Interviewer: The target is a cytoplasmic protein, with this sequence: MTISERTETFFGKTVQDYEGGAVTGGPGVVHRLVLDYDDDRSLVALLDEYLAQVDPGQLEALILGRWNEPHDDGPDPVLDRLAELAPQLPRLKALFVGDMTYEECEISWIIQGTRYGHLLQAFPQLEVLRIRGATSLEWQPLTHANLRELTIESGGLPSEIAKALAESSFPALTHLELWLGTDGYGFDGDVALYRQVLATLRTPTLRVLGLRDSEIADDLAVWLAGESWVASLYTLDLSLGTIGDAGAKALLASPHVASLKRLDLSHHYISEPLQAQLRAAIPGVVLDDAQDSGDDDDRYVAVGE

The starting minibinder is: SPKKIRKIRKAFRTFFKFLGLLGDLINYPISKGRFNRVARERAFDLFIRIVKRFIANLEKILSR

In silico complex, binder last:
């Protein structure tokens, strides 16, 4: 499976593509800056053209779509340009970097940036950061007072990213969402590492935890089923991965998950009897997209390329 | 035109880059059996997707 759908809403706003020329749309719109496949411009040049037409002092959200040759080059030039422009963008609260469908670039083949520590320091008011793609991604440990939502979507999240997150501090964090993926695209973590990540990043205000698209989903479920702080979440999202009966049994036995408004296990390998037991015991459970384990024991994550 | 020729060359370079990435996926040397098997089962579909994208990109260039 791959990412086939365009992002339609971001930061409570309707997404509209900007490819150059006159900016259209009103205050309810967020623009996705995007280059066509054969565009000769840089995304930096497109950003400058866009900002010349809007009131940068009022801009609240921005999406960075396909840049030049995303399979070879990362977004660092446009991230650095944004950091340079930060004094002119005092209200920028939400940024999505790498909003591409598989028709533009497969998620695991997007070369990501190395300058997110610098970017976050330039925008102390930023509340939402969403990153798609993790190939060549670098993360610097940092403290950021206002970040409420961090999402990193990947087909394989390297343990070096998780280690850097385990050394970071986001006291306002309410939403943490990580797509872990498979070892073929660089996932080399384990439960002990993600226990460290949550020991550091979990806040009293954390309400949504996603550890999605994981090839170790059963082990994650077993761990989280034993954690009392899980009861304080609104959403625990273990979807898109390989969760099966071992994870389902652990969640069913847990005293901590019945209060969740949403326990998302969509895309799963859970047997029909355990699905029925989960529905009866955990009102918030979502069991969409049951996968057929078929004639072999192999399980596949939903998003790889 | 010289501009159109340059864009056609870019389309071929990108096509071969994606074919190389597919090859890396298929030949992943530290893959677990699960992932290698998934890559092999999906390799044909990925190849077809790469070819379709290449054709679509050429059609855009030639239609302009």
């Amino acid at each position: 499976m791959t990412i086939s759908e365009r992002t339609e809403t971001f930061f409570g706003k309707t997404v509209q593509d900007y490819e150059g020329g006159a900016v259209t749309g009103g205050p309810g719109v967020v623009h996705r800056l995007v280059l066509d496949y054969d565009d000769d411009r840089s995304l930096v040049a497109l950003l400058d053209e866009y900002l010349a037409q809007v009131d940068p002092g009022q801009l609240e959200a921005l999406i960075l779509g396909r840049w030049n040759e995303p399979h070879d080059d990362g977004p660092d030039p446009v991230l650095d340009r944004l950091a340079e422009l930060a004094p002119q963008l005092p209200r920028l609260k939400a940024l999505f970097v790498g909003d591409m469908t598989y028709e533009e670039c497969e998620i695991s083949w997007i070369i990501q940036g190395t300058r997110y520590g610098h970017l976050l320091q330039a925008f102390p008011q930023l509340e939402v950061l969403r990153i798609r793609g993790a190939t060549s991604l670098e993360w610097q440990p940092l403290t950021h007072a206002n970040l409420r939502e961090l999402t990193i979507e990947s087909g394989g999240l390297p343990s070096e990213i998780a280690k850097a997150l385990a050394e970071s501090s986001f006291p306002a964090l309410t939403h943490l969402e990580l797509w872990l993926g498979t070892d073929g695209y660089g996932f080399d973590g384990d439960v002990a590492l993600y226990r460290q990540v949550l020991a550091t990043l979990r806040t009293p205000t954390l309400r949504v935890l996603g550890l999605r698209d994981s090839e170790i989903a059963d082990d994650l479920a077993v761990w989280l089923a034993g954690e009392s702080w899980v009861a304080s979440l609104y959403t625990l999202d273990l979807s898109l991965g390989t969760i099966g009966d071992a994870g389902a049994k652990a969640l069913l036995a847990s005293p901590h998950v019945a209060s969740l408004k949403r326990l998302d296990l969509s895309h799963h390998y859970i047997s029909e009897p355990l699905q029925a037991q989960l529905r009866a015991a955990i009102p918030g459970v979502v069991l969409d997209d049951a996968q057929d384990s078929g004639d072999d024991d192999d399980r596949y994550v939903a998003v790889g390329e | 035109s010289p501009k159109k020729i340059r864009k056609i060359r870019k389309a071929f370079r990108t096509f071969f880059k994606f074919l190389g990435l597919l090859g890396d996926l298929i030949n992943y040397p530290i893959s677990k059996g699960r992932f290698n098997r998934v890559a092999r089962e999906r390799a044909f579909d990925l190849f077809i997707r790469i070819v379709k994208r290449f054709i679509a990109n050429l059609e855009k260039i030639l239609s302009r």

Designer: Every structure here, and every gain, loss or lack of change, is computed rather than measured.

Interviewer: The first variant changes the binder's Y to F at position 28, K to Y at 32 and R to M at 49. How does it fare?

Designer: The set is predicted to be damaging. In the starting design, our template, binder Y28 rests on target D183 and G184, and binder K32 on D183. Binder R49 lies against target Y102 and forms a salt bridge with E106. The variant has no reliable bound arrangement. Removing positive charges beside acidic residues may hurt, but no single mutation can be blamed.

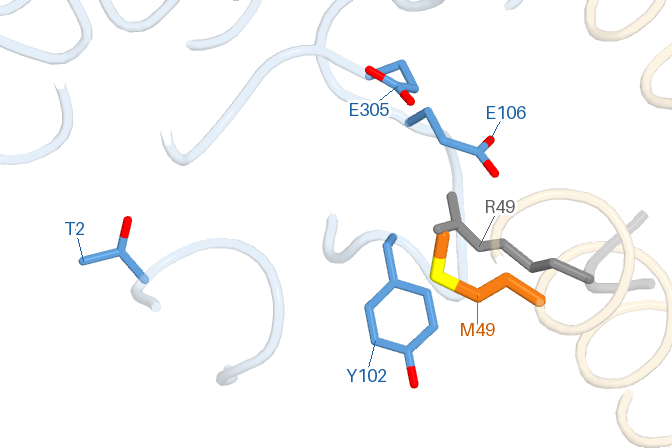
R to M at binder position 49 near target T2, Y102, E106 and E305, with the old side chain gray, the new one orange and target residues blue. In every panel, a dashed line is a polar contact in that particular model; the description keeps to bonds found in a majority of the models.

Interviewer: What about R to S at position 13?

Designer: It is predicted to be tolerated, with no real change. In the binder's first helix, R13 pairs with target E69, while the short serine finds no lasting partner. That salt bridge seems dispensable here. The template stays as it is.

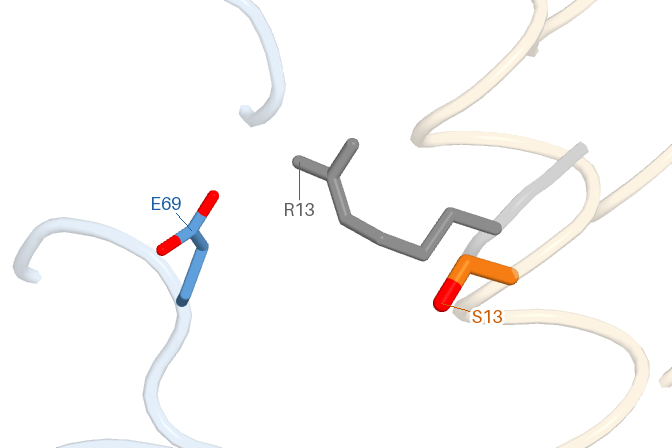
R to S at binder position 13, with target E69.

Interviewer: And K to F at position 10, R to F at 34 and K to Y at 60?

Designer: That combination is predicted to be severely damaging. Binder K10 hydrogen bonds to target Y37 and leans on E69, binder R34 in the loop only grazes the target, and binder K60 pairs with target D36. With aromatics replacing all three, no dependable placement emerges. Lost charge and added bulk are both plausible causes.

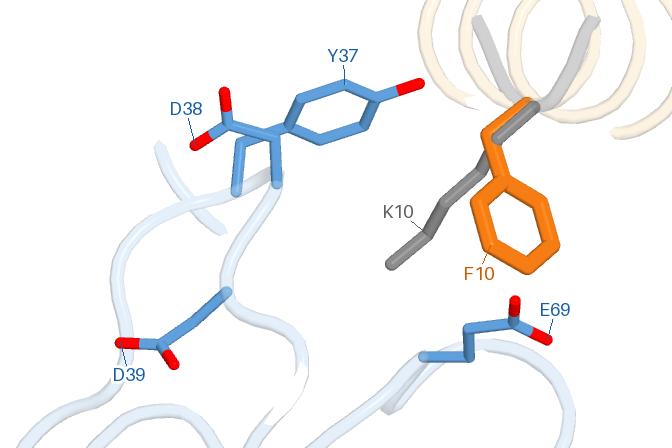
K to F at binder position 10, laid onto the earlier design's pose, with target Y37, D38, D39 and E69.

Interviewer: What does L to F at position 25 do?

Designer: This mutation is predicted to be advantageous, and it enters the template. The leucine, in the first helix, touches target Y185 and E305. The phenylalanine keeps only Y185, while binder L46 gains contact with target E106. An aromatic ring may suit the neighboring tyrosine better.

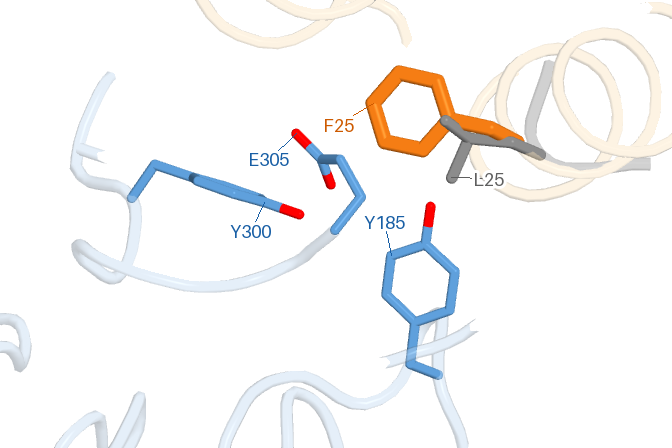
L to F at binder position 25, with target Y185, Y300 and E305.

Interviewer: Next come K to R at position 3, L to F at 21 and I to K at 30.

Designer: Together they are predicted to be damaging, so none is kept. Binder R3 gains a salt bridge to target D40, and binder F21 adds target H71 to the leucine's contact with W109. Position 30 has no stable partner either way. Binder R34 loses a salt bridge to target D183, but the contacts don't single out a culprit.

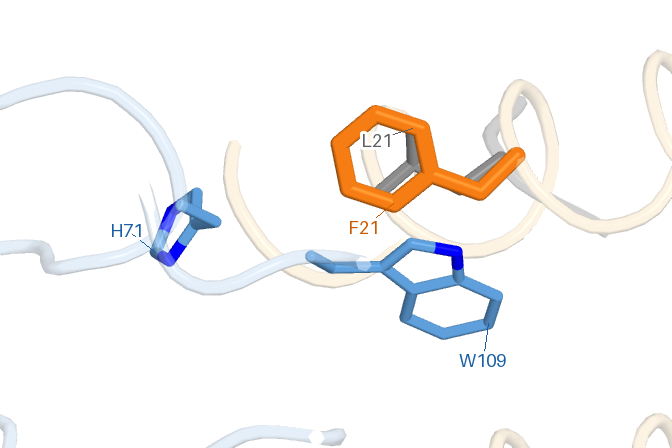
L to F at binder position 21, with target H71 and W109.

Interviewer: How about I to D at position 61?

Designer: The aspartate is predicted to be damaging. Late in the binder's second helix, I61 just brushes target Y37. D61 hydrogen bonds to that tyrosine but sits near target D38, and the repulsion probably outweighs the new bond.

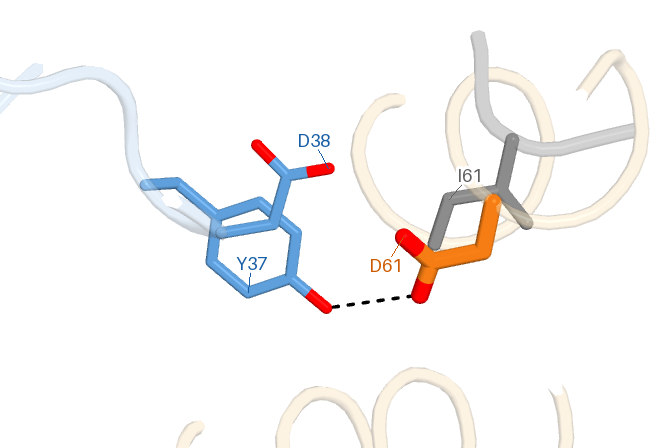
I to D at binder position 61, with target Y37 and D38.

Interviewer: And next door, K to E at position 60?

Designer: Reversing that charge is predicted to be damaging. The lysine's salt bridge with target D36 gives way to a glutamate close to both D36 and D38, which likely turns attraction into repulsion.

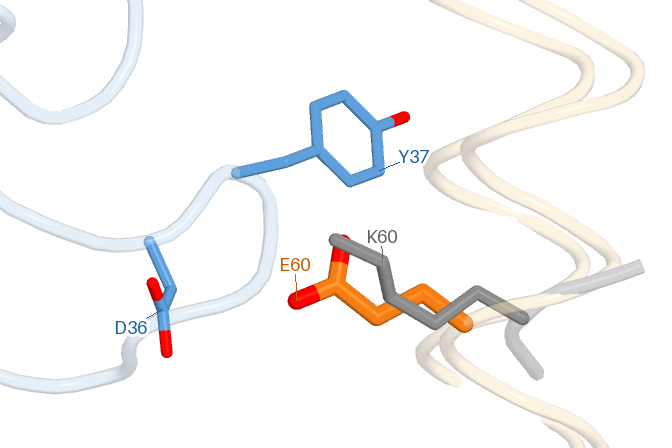
K to E at binder position 60, with target D36 and Y37.

Interviewer: What happens with T to D at position 14?

Designer: It is predicted to be tolerated, leaving things about level. The threonine, in the first helix, rests against target H71. The aspartate touches and hydrogen bonds to both H71 and Y37, but also approaches the target's negative D72. Those effects may cancel, and the template is unchanged.

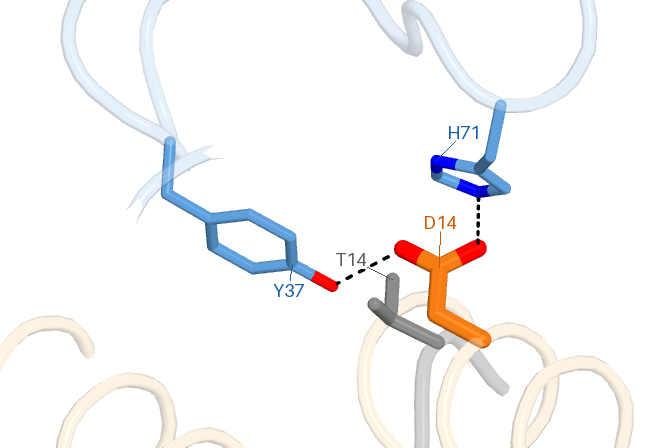
T to D at binder position 14, with target Y37 and H71.

Interviewer: Suppose T to D at position 14 comes with I to Q at 5 and L to F at 21.

Designer: The trio is predicted to be advantageous and becomes the template. Binder D14 again bonds to target Y37 and H71, despite nearby E69 and D72. Binder F21 lies on target W109, as the leucine did, and position 5 has no consistent contact before or after. Since D14 alone was neutral and F21 appeared in a losing set, the credit belongs to the combination.

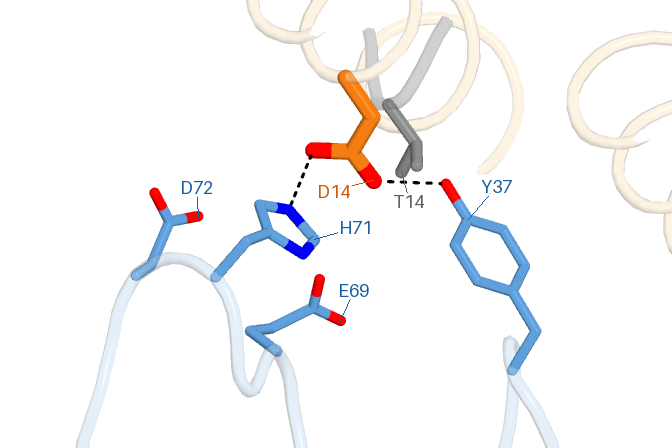
T to D at binder position 14, with target Y37, E69, H71 and D72.

Interviewer: Now take F to K at position 21, Y to F at 28 and N to Q at 57.

Designer: This variant is predicted to be damaging. Binder K21 still meets target W109, and binder Q57 meets target Y37 as the asparagine did. Binder F28 stays on target D183 and G184 but loses the tyrosine's hydrogen bond to D183. Lysine may be a poorer partner for tryptophan than an aromatic ring is, though this variant can't isolate that.

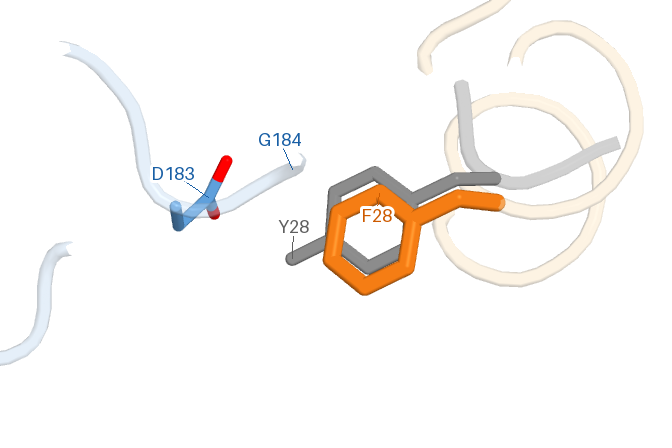
Y to F at binder position 28, with target D183 and G184.

Interviewer: What of K to N at position 7?

Designer: The change is predicted to be damaging. Early in the first helix, K7 lies along target D38, hydrogen bonds to its backbone and pairs with D40. Asparagine hardly reaches D38. This acidic loop seems to call for a long, positive side chain.

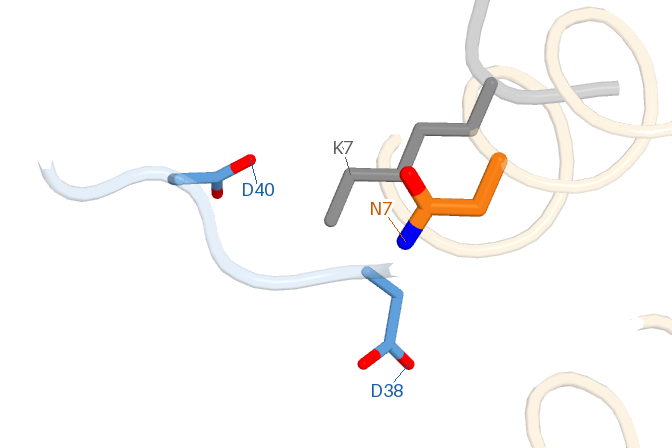
K to N at binder position 7, with target D38 and D40.

Interviewer: How does K to E at position 60 fare on the current template?

Designer: Here it is predicted to be severely damaging. The lysine nestles against target D36 and D38 and pairs with D36, whereas glutamate brings like charge to both. Two templates now point to the same electrostatic preference.

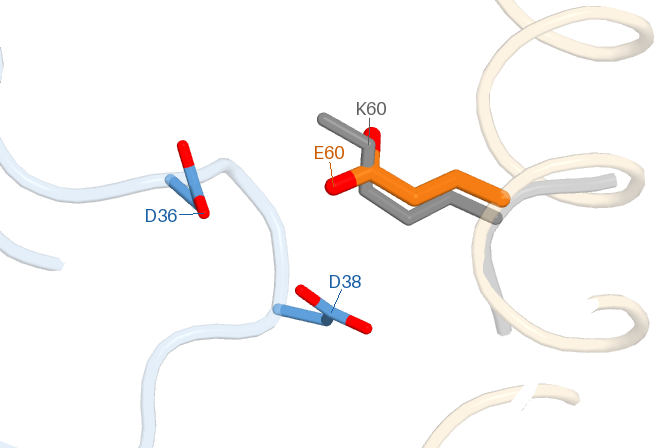
K to E at binder position 60, with target D36 and D38.

Interviewer: And R to V at position 53?

Designer: Valine is predicted to be advantageous, and it joins the template. In the second helix, R53 hydrogen bonds to the backbone of target Y102 and pairs with E106. V53 instead fits against Y102 and E103, while binder R49 gains a salt bridge to target E305. Compact packing, with room for R49 to adjust, may be worth more than the arginine's polar contacts.

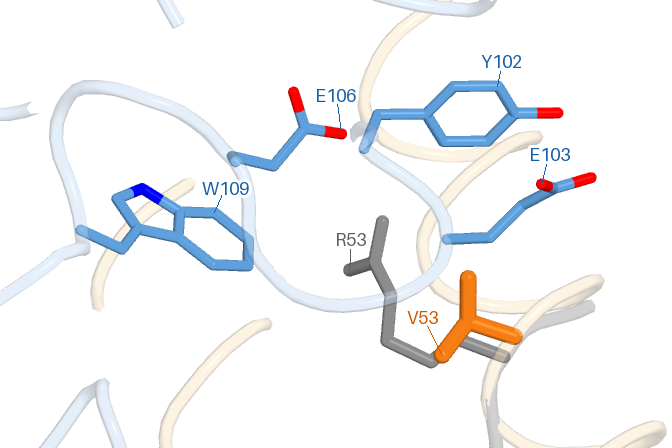
R to V at binder position 53, with target Y102, E103, E106 and W109.

Interviewer: Consider K to E at position 10, D to E at 14 and Y to W at 28.

Designer: These are predicted to be highly damaging as a group. In the template, binder K10 bonds to target Y37 and pairs with E69, binder D14 bonds to target Y37 and H71, and binder Y28 bonds to target D183. The variant yields no trustworthy complex. Reversed charge near E69 is a suspect, but so are the larger side chains at 14 and 28.

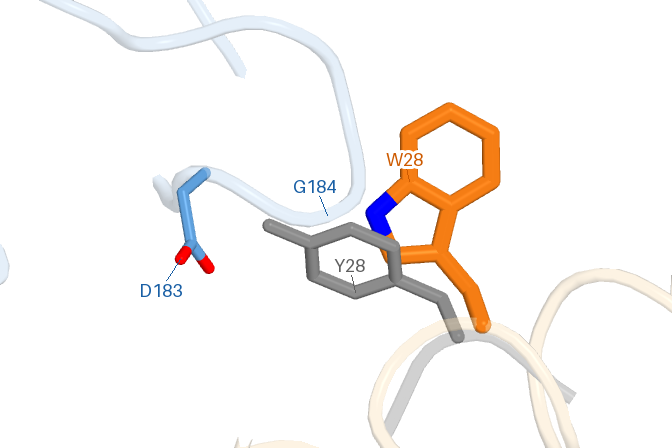
Y to W at binder position 28, laid onto the earlier design's pose, with target D183 and G184.

Interviewer: What about F to W at position 18?

Designer: It is predicted to be tolerated, with no clear gain, so the template keeps F18. Either ring sits against target H71 and W109, suggesting that this first-helix site accepts extra bulk without rewarding it.

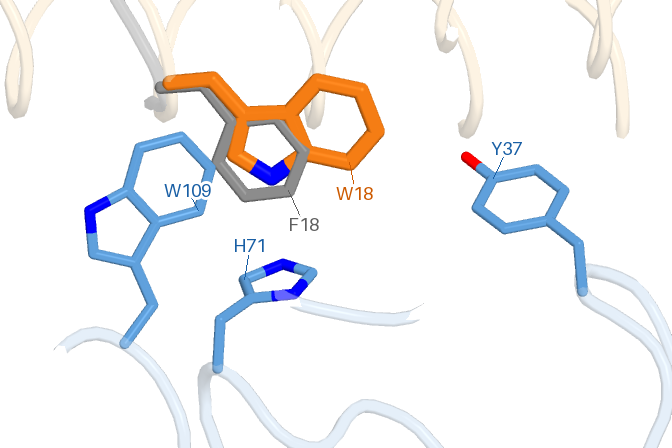
F to W at binder position 18, with target Y37, H71 and W109.

Interviewer: And Y to F at position 28 by itself?

Designer: Alone, it is predicted to be tolerated, making little difference, and Y28 stays. The ring still covers target D183 and G184, so the lost hydrogen bond to D183 appears expendable. That hints that the earlier sets containing F28 suffered from their other mutations, although the templates differed.

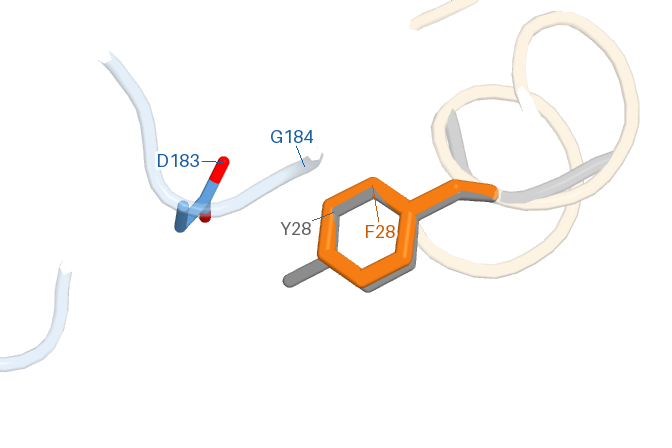
Y to F at binder position 28, with target D183 and G184.

Interviewer: What follows from R to P at position 42?

Designer: Proline is predicted to be severely damaging. Binder R42 lies against target Y300, hydrogen bonds to the backbone of V301 and pairs with E305. Proline keeps none of this, and the binder shifts position. It may also distort the second helix, since it lacks a backbone amide hydrogen.

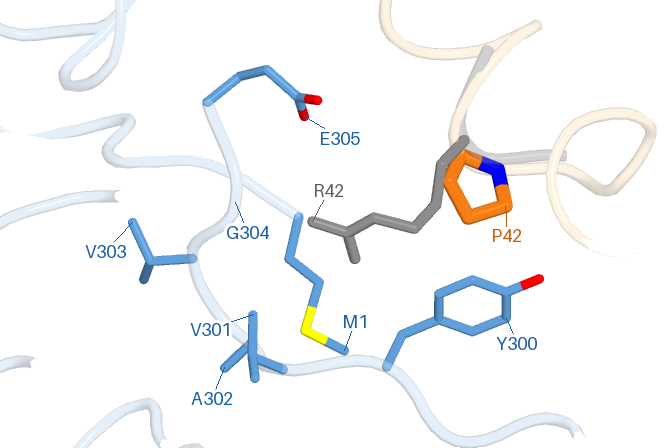
R to P at binder position 42, with target M1 and Y300 through E305.

Interviewer: Which design is best overall?

Designer: The one carrying I to Q at position 5, T to D at 14, L to F at 21 and 25, and R to V at 53. It is predicted to be far better than the start, with a confidently modelled interface.

Its sequence is: SPKKQRKIRKAFRDFFKFLGFLGDFINYPISKGRFNRVARERAFDLFIRIVKVFIANLEKILSR

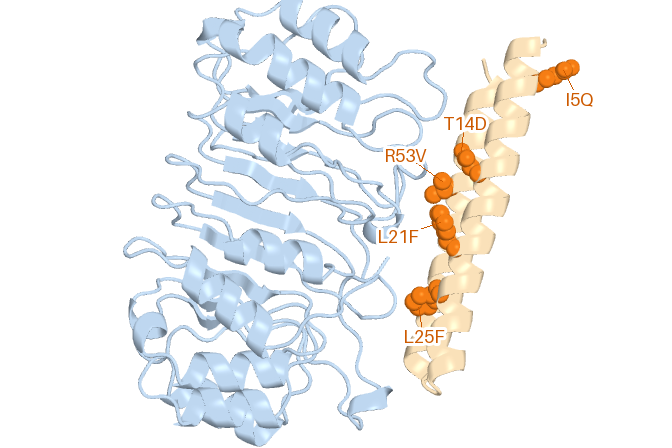
The whole final complex, with the target pale blue, the binder pale orange and side chains that differ from the start as orange spheres.

Interviewer: So what does this target want from a binder?

Designer: The predictions favor positive side chains facing its acidic patches. Binder K7 and K60 engage target D36, D38 and D40, and binder R42 holds the target's tail from Y300 to E305. Binder K10 and R49 also form salt bridges, though they were only changed in groups.

Between those charges, the predictions favor nonpolar packing: binder F25 on target Y185, aromatics at 18 and 21 on target W109, a ring at 28 over target D183 and G184, and a compact valine at 53 against target Y102 and E103. Binder D14 can bond to target Y37 and H71, but is neutral alone.

They disfavor acids at binder positions 60 and 61, a short neutral residue at 7, proline at 42, and removing several positive charges at once. Not every salt bridge needs keeping, as positions 13 and 53 suggest.